A single arginine stands among the mostly helical residues of the site studied here, on a NIPSNAP domain-containing protein from Bacillales. The binder was a nanobody, and both chains are numbered sequentially rather than by an antibody scheme. All structures and binding effects were predicted from modelled interfaces, not measured.

Target: MVYRVRTYEIIPDVLPQFNHFFHEYLLPNQIRFGAVLIGRWVNMGRTKITAIWKYESMDHLKQIEKSIKETSLHQIAQSYRKTIEPLFISTHEEYWNMTGSYNGEGDVK

Starting nanobody, the initial lead: QVQLVESGGGLVQAGGSLRLSCAASGSTIYGYFMGWYRQAPGKQRELVAAILTDGGIIYADSVKGRFTLSRDNAKNTVYLQMNSLKPEDTAVYYCNVSKKADYWGQGTQVTVSS

Computed backbone of the complex, before any changes:
């Protein structure tokens, strides 16, 4: 299992638009091809969004990204993005492994 | 399952008009994106126009002002009115319904002669 941690630096005023774009244009494509959203959070100052996704492997993640780029929703999302203001200033992502099993992750015996 | 039936393609001279129709059946398409794509020989399929889930409409820059997309919700049908057609508009036009899956029609040929 591989976890993608992607962080966005944002202007607080765009948070509603970014949430709309994410839920309507990005999330459906990800879950369609088997990505699992662990969570998506905003900090208290509304200047950063962090999303954590779970994938079976790095190869699985790469295949999902390739598949998404071939969808109609991806093309619609790119075209829609041109009609709105920028949603973030910068983005950063890292790929992590879980350090063990924790609460709600099936008991480790 | 969603089935899509396109109609209205054909041969037309430059400057002419065509109206494409796409009727959807098999289940509700409420909450889905609907639109038209086209593919010319040797090129990738590209978005022409789409109706967003909130009812907004987007157009490719190459067709803005010439093409008009509309929907009849009671008939589960979208229409693409194509005016001031150019030879560059020659392609197979595909209807699409999308969100969690892509559903495609079989395509309708539009040929614009000079």
């Amino acid at each position: 299992m591989v976890y993608r941690v992607r962080t966005y630096e944002i202007i607080p005023d765009v948070l509603p638009q970014f949430n709309h774009f994410f839920h309507e244009y990005l999330l459906p494509n990800q879950i369609r091809f088997g990505a699992v959203l662990i969570g998506r959070w905003v900090n208290m100052g509304r200047t950063k969004i962090t999303a954590i996704w779970k994938y079976e492997s790095m190869d699985h993640l790469k295949q999902i990204e390739k598949s998404i780029k071939e969808t109609s929703l991806h093309q619609i999302a790119q075209s829609y993005r041109k009609t709105i203001e920028p949603l973030f200033i910068s983005t950063h992502e890292e790929y992590w492994n879980m350090t063990g099993s924790y609460n709600g992750e099936g008991d480790v015996k | 399952q969603v089935q899509l039936v396109e109609s209205g393609g054909g041969l037309v001279q430059a400057g002419g008009s065509l109206r494409l129709s796409c009727a959807a059946s098999g289940s509700t398409i409420y909450g889905y994106f609907m639109g038209w794509y086209r593919q010319a020989p040797g090129k990738q399929r590209e978005l022409v126009a789409a109706i967003l889930t909130d009812g907004g409409i987007i157009y490719a820059d190459s067709v803005k002002g010439r093409f008009t997309l509309s929907r009849d919700n009671a008939k589960n049908t979208v229409y693409l009115q194509m005016n001031s057609l150019k030879p560059e508009d020659t392609a197979v036009y595909y209807c699409n319904v999308s969100k969690k899956a892509d559903y495609w029609g079989q395509g309708t040929q539009v040929t614009v002669s000079s």

Every replacement was made in the nanobody, and the residues contacted belong to the target.

## Mutant 1

F33I+K99I+A101E altered CDR1 and CDR3. Phe33 had packed against target Tyr25, Leu73 and Ile76, Lys99 had paired with Glu24 and touched Pro28, and Ala101 had grazed Arg32. Incorporating these replacements was predicted to reduce affinity. No reliable complex emerged, perhaps because a ring and a salt bridge disappeared together.

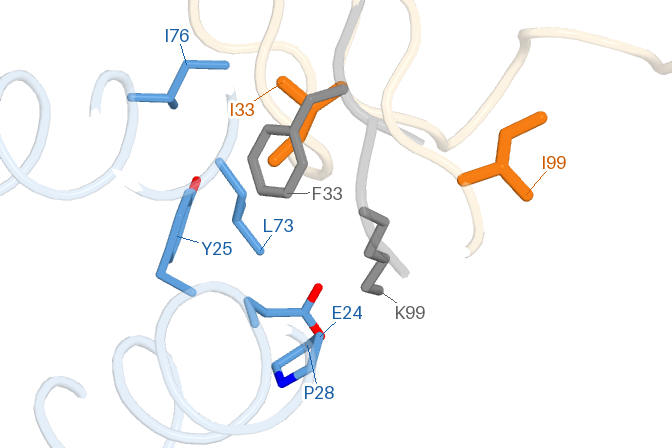
F33I and K99I near target Glu24, Tyr25 and Pro28, with old side chains gray, new ones orange and target residues blue. Here and below, any dashes link polar atoms that lie close in one sampled model; the text follows the consensus of the predictions, so the two can differ.

## Mutant 2

In T53R+S98Y+D102N, CDR2 Thr53 had hydrogen-bonded to target Glu24, and Ser98 had brushed Ser72, Leu73 and Ile76. Asp102 had formed a salt bridge with Arg32 and hydrogen bonds to the Ser72 side chain and backbone. The modelled interface was far worse than the current lead's. Its geometry was uncertain, but neutral asparagine cannot form that salt bridge.

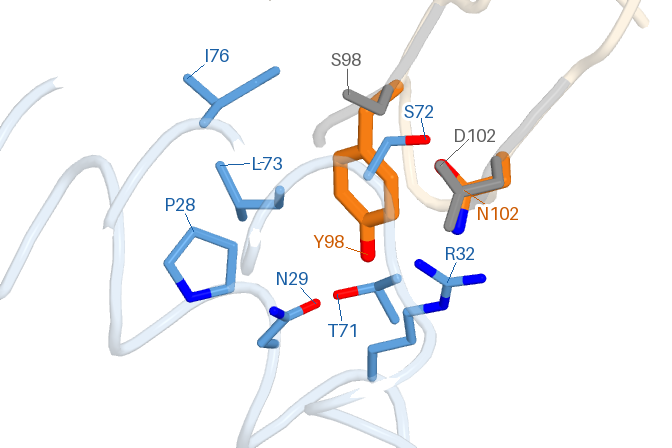
D102N and S98Y overlaid on the lead's pose, near target Arg32 and Ser72.

## Mutant 3

F33Y+K99N+D102V changed the ring on target Tyr25 and the charged partners of Glu24 and Arg32. This mutant was expected to bind far less avidly than the current lead. It could not be placed confidently, plausibly because both salt bridges were removed.

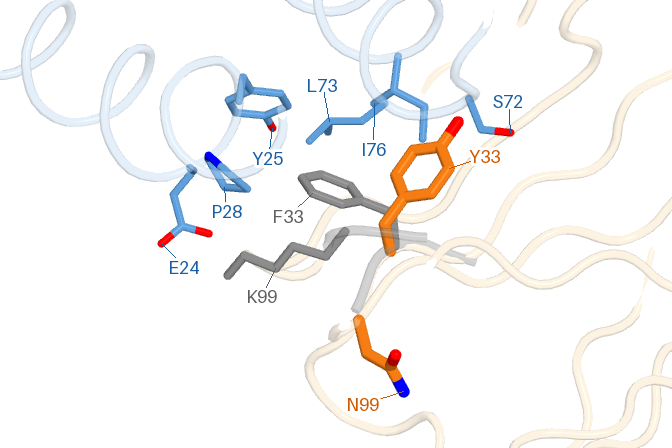
F33Y and K99N overlaid on the lead's pose, near target Glu24 and Tyr25.

## Mutant 4

F33V+K100E+D102W replaced the same ring and two partners of target Arg32: Lys100, bonded through its backbone, and Asp102. The current lead was predicted to remain much the better binder. No dependable pose was found, so an acid at 100 apparently did not compensate here for the one removed.

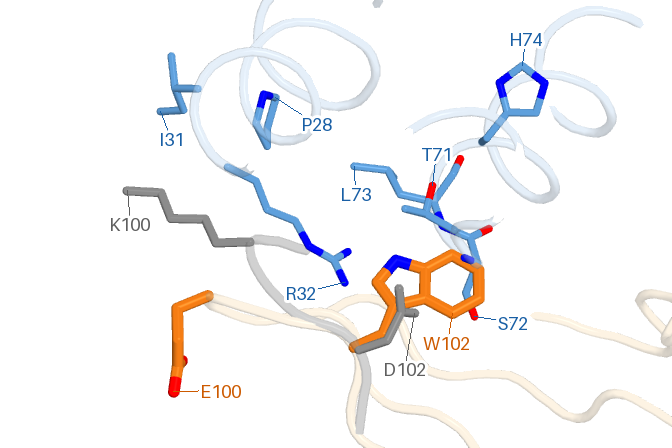
D102W and K100E overlaid on the lead's pose, near target Arg32 and Ser72.

## Mutant 5

S98K+A101E+D102T changed two lightly engaged CDR3 residues and the aspartate linking target Arg32 and Ser72. These replacements were predicted to impair binding severely. The complex was unresolved, and relocating the acid had again brought no rescue.

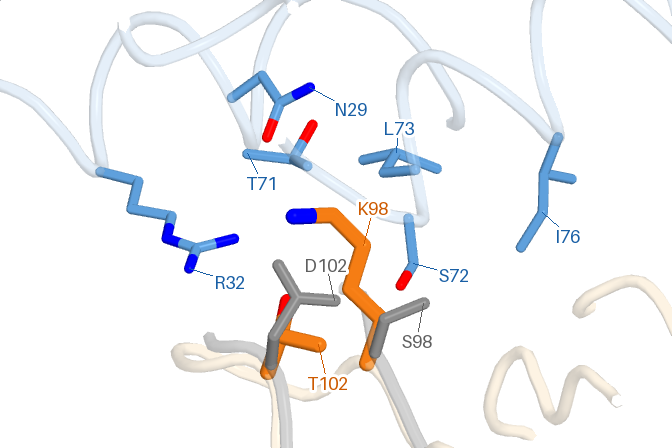
D102T and S98K overlaid on the lead's pose, near target Arg32 and Ser72.

## Mutant 6

L52P+I58L+S98I replaced Leu52, which lay on target Tyr80, Ile58, on Ile76 and Ser79, and Ser98, beside Leu73. A large fall in affinity was predicted. No clear pose resulted; proline may have distorted CDR2, or isoleucine crowded position 98.

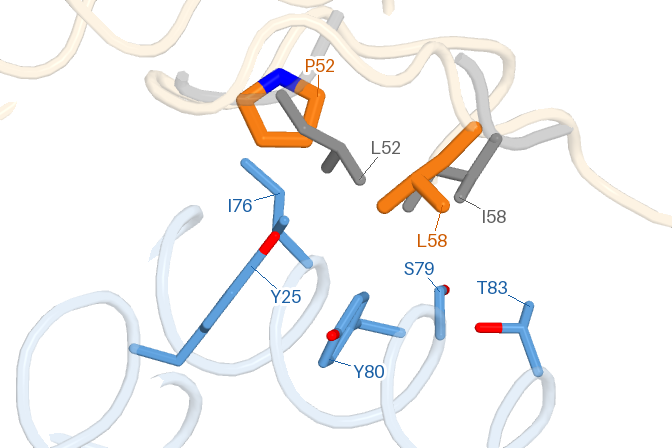
I58L and L52P near target Ile76, Ser79 and Tyr80.

## Mutant 7

L52M+K99E+D102N altered the partners of target Tyr80, Glu24 and Arg32, respectively. The computed interface fell far below that of the current lead. Its arrangement was uncertain, although Glu99 would be expected to repel Glu24, while Asn102 offered Arg32 no charge.

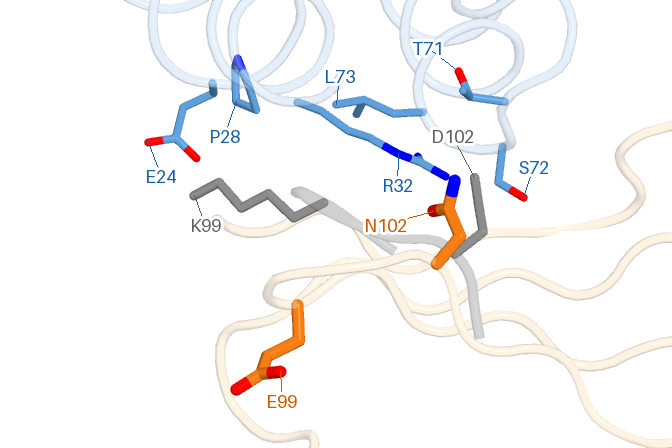
D102N and K99E overlaid on the lead's pose, near target Glu24 and Arg32.

## Mutant 8

F33H+I58L+D102E replaced the ring on target Tyr25, Leu73 and Ile76, the isoleucine on Ile76 and Ser79, and the acid at Arg32 and Ser72. The mutant was predicted to bind more avidly and became the current lead.

Glu102 preserved the salt bridge and both hydrogen bonds, and its longer side chain also packed against Ser72. His33 retained Tyr25 and Ile76, while Leu58 lay on Ser79 and Tyr80. Lys99 added packing on Glu24, but Lys100 lost its backbone bond to Arg32. Keeping the charge while extending its reach may have helped, though no replacement was tested alone.

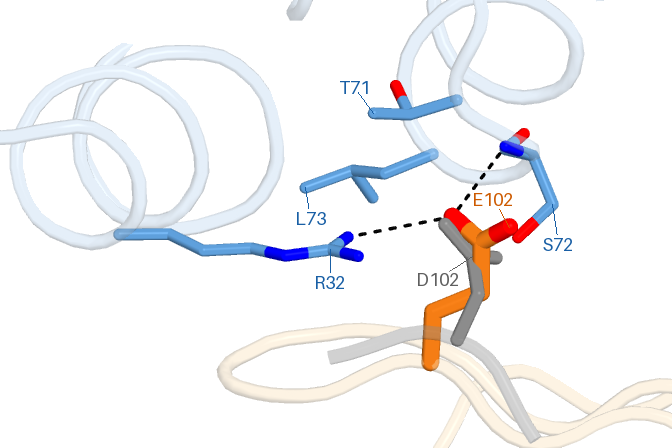
D102E near target Arg32, Thr71, Ser72 and Leu73.

## Mutant 9

K99G+K100R+E102G replaced the salt-bridge partners of target Glu24 and Arg32, and a lysine that only skimmed Pro28 and Arg32. In the prediction, the current lead stayed far ahead. No credible complex formed, consistent with glycines removing contacts and loosening CDR3.

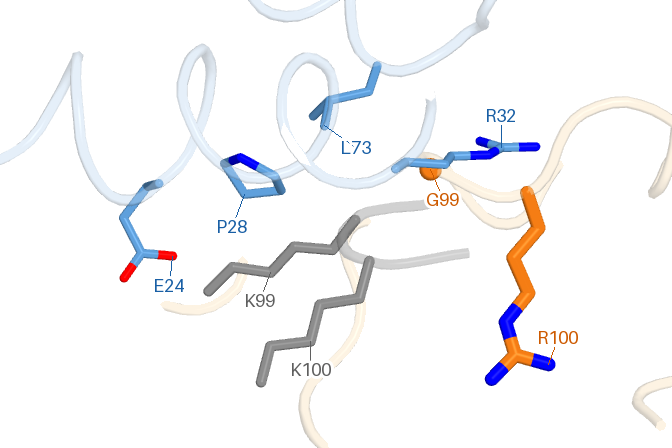
K99G and K100R near target Glu24, Pro28 and Arg32.

## Mutant 10

In Y30T+T53R+K99F, Tyr30 had lacked steady contacts, Thr53 now only grazed target Glu24, and Lys99 had paired with Glu24 while packing on it and Pro28. The replacements were predicted to improve binding greatly, and all were carried forward.

Arg53 took over the Glu24 salt bridge, Phe99 packed on Glu24 and Pro28, and Glu102 gained packing on Arg32. Thr30 remained unengaged. Supplying the charge from CDR2 apparently freed position 99 for a broad aromatic contact. T53R had also appeared in mutant 2, so its value seemed to depend on context.

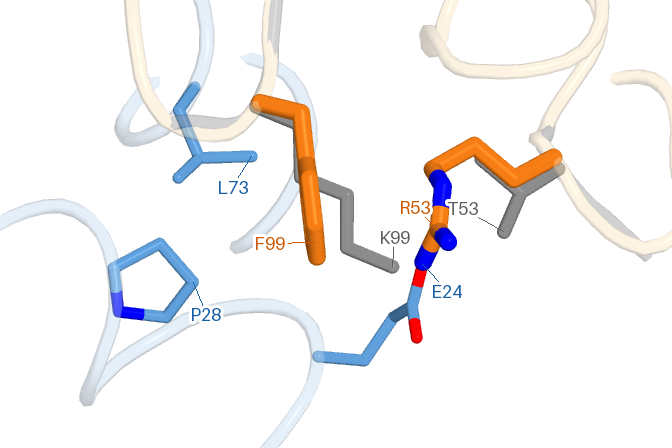
K99F and T53R near target Glu24, Pro28 and Leu73.

## Mutant 11

L52I+S98N+E102P changed the leucine on target Tyr80, a serine now bonded to Ser72 and packed on Leu73, and the glutamate engaging Arg32, Thr71 and Ser72. Incorporating them was predicted to lower affinity sharply. The pose was indeterminate; proline could not have reproduced the glutamate's polar network.

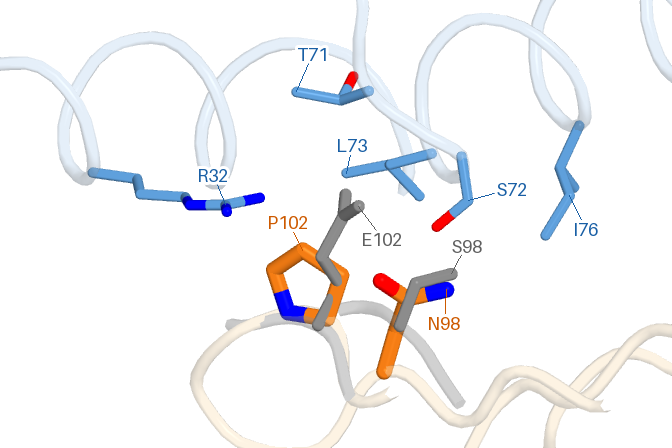
E102P and S98N overlaid on the lead's pose, near target Arg32 and Ser72.

## Mutant 12

H33T+R53H+E102Y replaced His33, now hydrogen-bonded to target Glu24 and packed on Tyr25 and Ile76, along with the salt-bridge partners of Glu24 and Arg32. The modelled interface was much poorer than the current lead's. No trustworthy pose remained, possibly because both charged sites lost their counterparts.

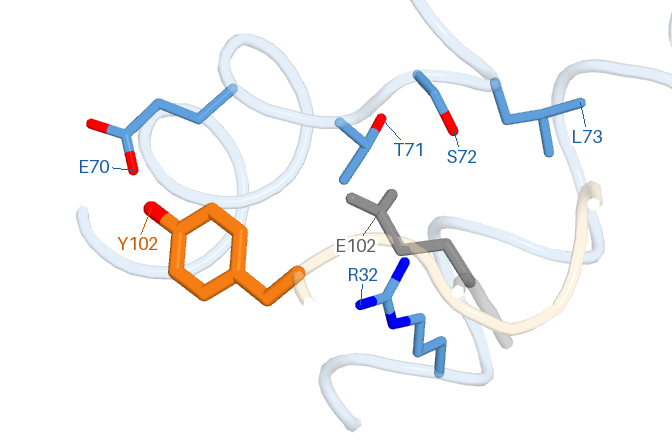
E102Y overlaid on the lead's pose, near target Arg32 and Ser72.

## Mutant 13

In L52V+L58T+A101Q, Leu52 had rested on target Tyr80, Leu58 on Ser79 and Tyr80, and Ala101 faintly on Arg32. The mutant was expected to bind far less avidly than the current lead.

Val52 nevertheless reached Tyr25 and Tyr80, Thr58 added hydrogen bonds to Ser79, and His33 touched Leu73. Gln101 made no stable contact, and framework Leu47 lost a backbone bond to Gln75. These contacts did not readily explain so large a decline.

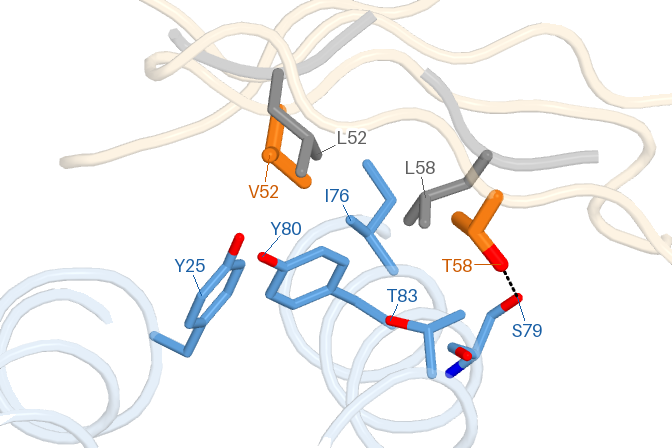
L58T and L52V near target Tyr25, Ser79 and Tyr80.

## Mutant 14

R53H+S98W+E102L changed the partners of target Glu24 and Arg32 and the serine against Ser72 and Leu73. The current lead was predicted to be the far better binder. Placement was unreliable, perhaps reflecting lost charges and too much bulk at 98.

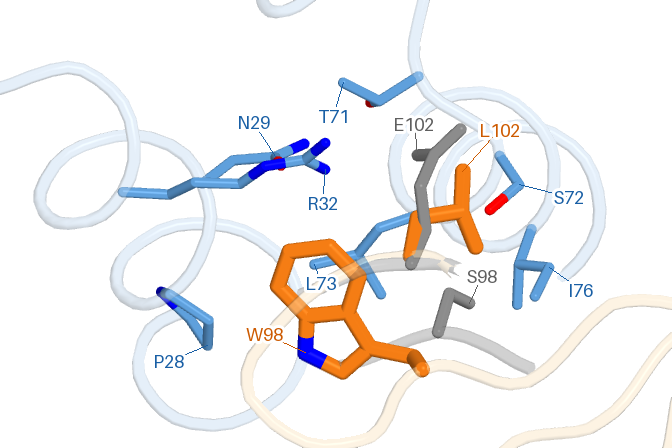
E102L and S98W overlaid on the lead's pose, near target Arg32, Ser72 and Leu73.

## Mutant 15

T28P+S98A+K100Y replaced the unengaged CDR1 Thr28, Ser98 at target Ser72 and Leu73, and Lys100, which scarcely met Pro28 and Arg32. Predicted binding improved, and this mutant became the current lead.

Tyr100 covered target Pro28 and Ile31, and Ala98 kept Leu73 while giving up the Ser72 hydrogen bond. His33 gained Leu73 packing and a bond to the Glu24 backbone. The nanobody's new proline made no steady contact. Covering more nonpolar surface was a plausible, though not isolated, cause.

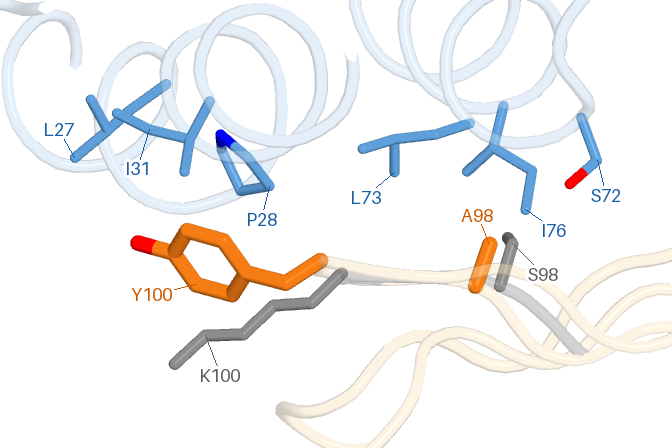
K100Y and S98A near target Pro28, Ile31 and Leu73.

## Mutant 16

A50I+R53K+Y100I replaced the alanine on target Ile76, the arginine paired with Glu24, and the tyrosine over Pro28 and Ile31. A steep loss of affinity was predicted. No convincing pose was obtained despite the retained charge; crowding at 50 or loss of the ring may have contributed.

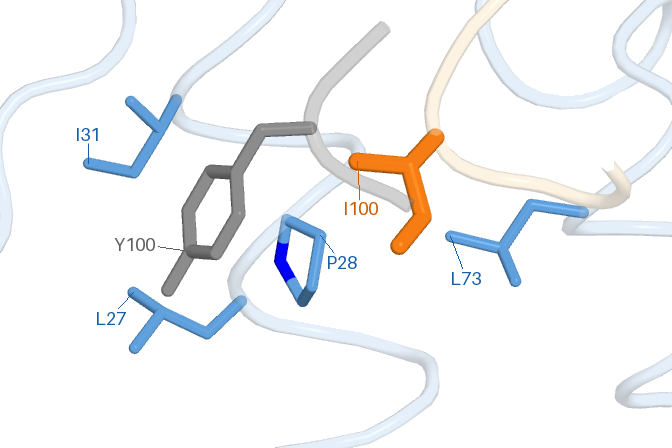
Y100I overlaid on the lead's pose, near target Pro28 and Ile31.

## Mutant 17

H33R+R53Y+F99L changed three residues around target Glu24: its hydrogen-bond partner, its salt-bridge partner, and the ring shared with Pro28. The computed interface was far inferior to the current lead's. The complex was poorly defined, suggesting that an arginine at 33 could not substitute for this arrangement.

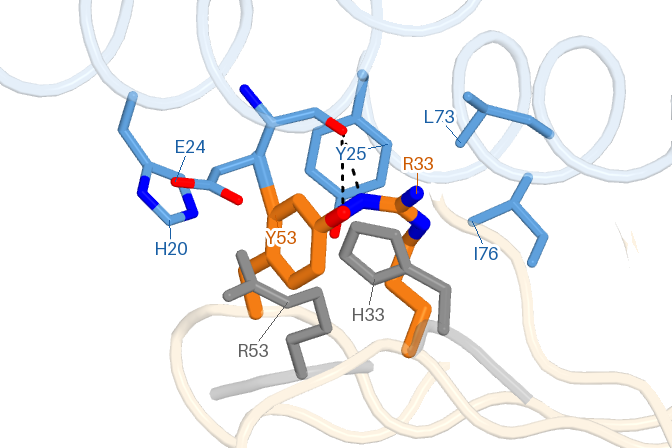
H33R and R53Y near target His20, Glu24 and Tyr25.

## Mutant 18

L52I+F99L+Y100R replaced the leucine on target Tyr25 and Tyr80 and the two rings on Pro28. The mutant was predicted to bind much less avidly than the current lead.

Ile52 kept only Tyr80, while Leu99 and Arg100 made merely glancing contacts. His33 exchanged Leu73 for Ile76 and lost its Glu24 backbone bond, and Ala50 left Ile76. A new hydrogen bond from Asp54 to target His20 apparently could not offset the thinner packing.

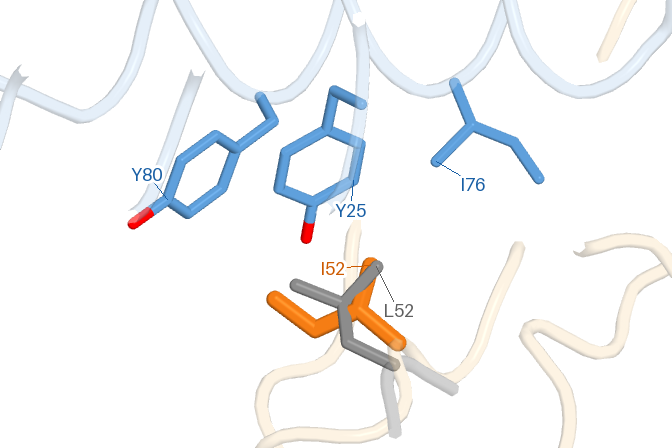
L52I near target Tyr25, Ile76 and Tyr80.

## Final design and target preferences

Mutant 15 was the best design, with a confidently modelled interface and far better predicted binding than the start. It carried T28P+Y30T+F33H+T53R+I58L+S98A+K99F+K100Y+D102E.

Final nanobody: QVQLVESGGGLVQAGGSLRLSCAASGSPITGYHMGWYRQAPGKQRELVAAILRDGGILYADSVKGRFTLSRDNAKNTVYLQMNSLKPEDTAVYYCNVAFYAEYWGQGTQVTVSS

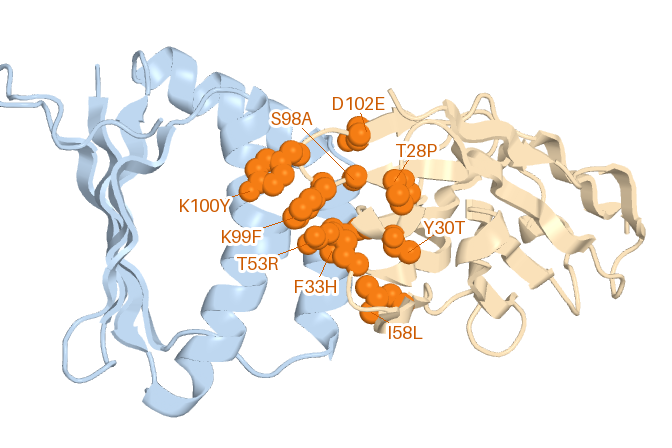
The final complex, with the target pale blue, the nanobody pale orange and side chains differing from the start as orange spheres.

Because replacements always came in groups, individual preferences remain inferences. The predictions favored an acid at nanobody position 102, glutamate in the best design, to engage target Arg32 and Ser72. At target Glu24 they favored Arg53 for charge and His33 for hydrogen bonding. They also favored aromatic rings at 99 and 100 over target Pro28 and Ile31, leucines at 52 and 58 against Tyr80, and small residues at 50 and 98 beside Ile76 and Leu73. Tyr37, Leu47, Asn96 and Trp104, never varied, completed the contacts along target Ser72 to Ile76.

The predictions argued against removing the acid at 102, enlarging residue 98, replacing Leu52, or giving up Arg53 or the CDR3 rings once installed. Every mutant that did so was computed to bind far worse.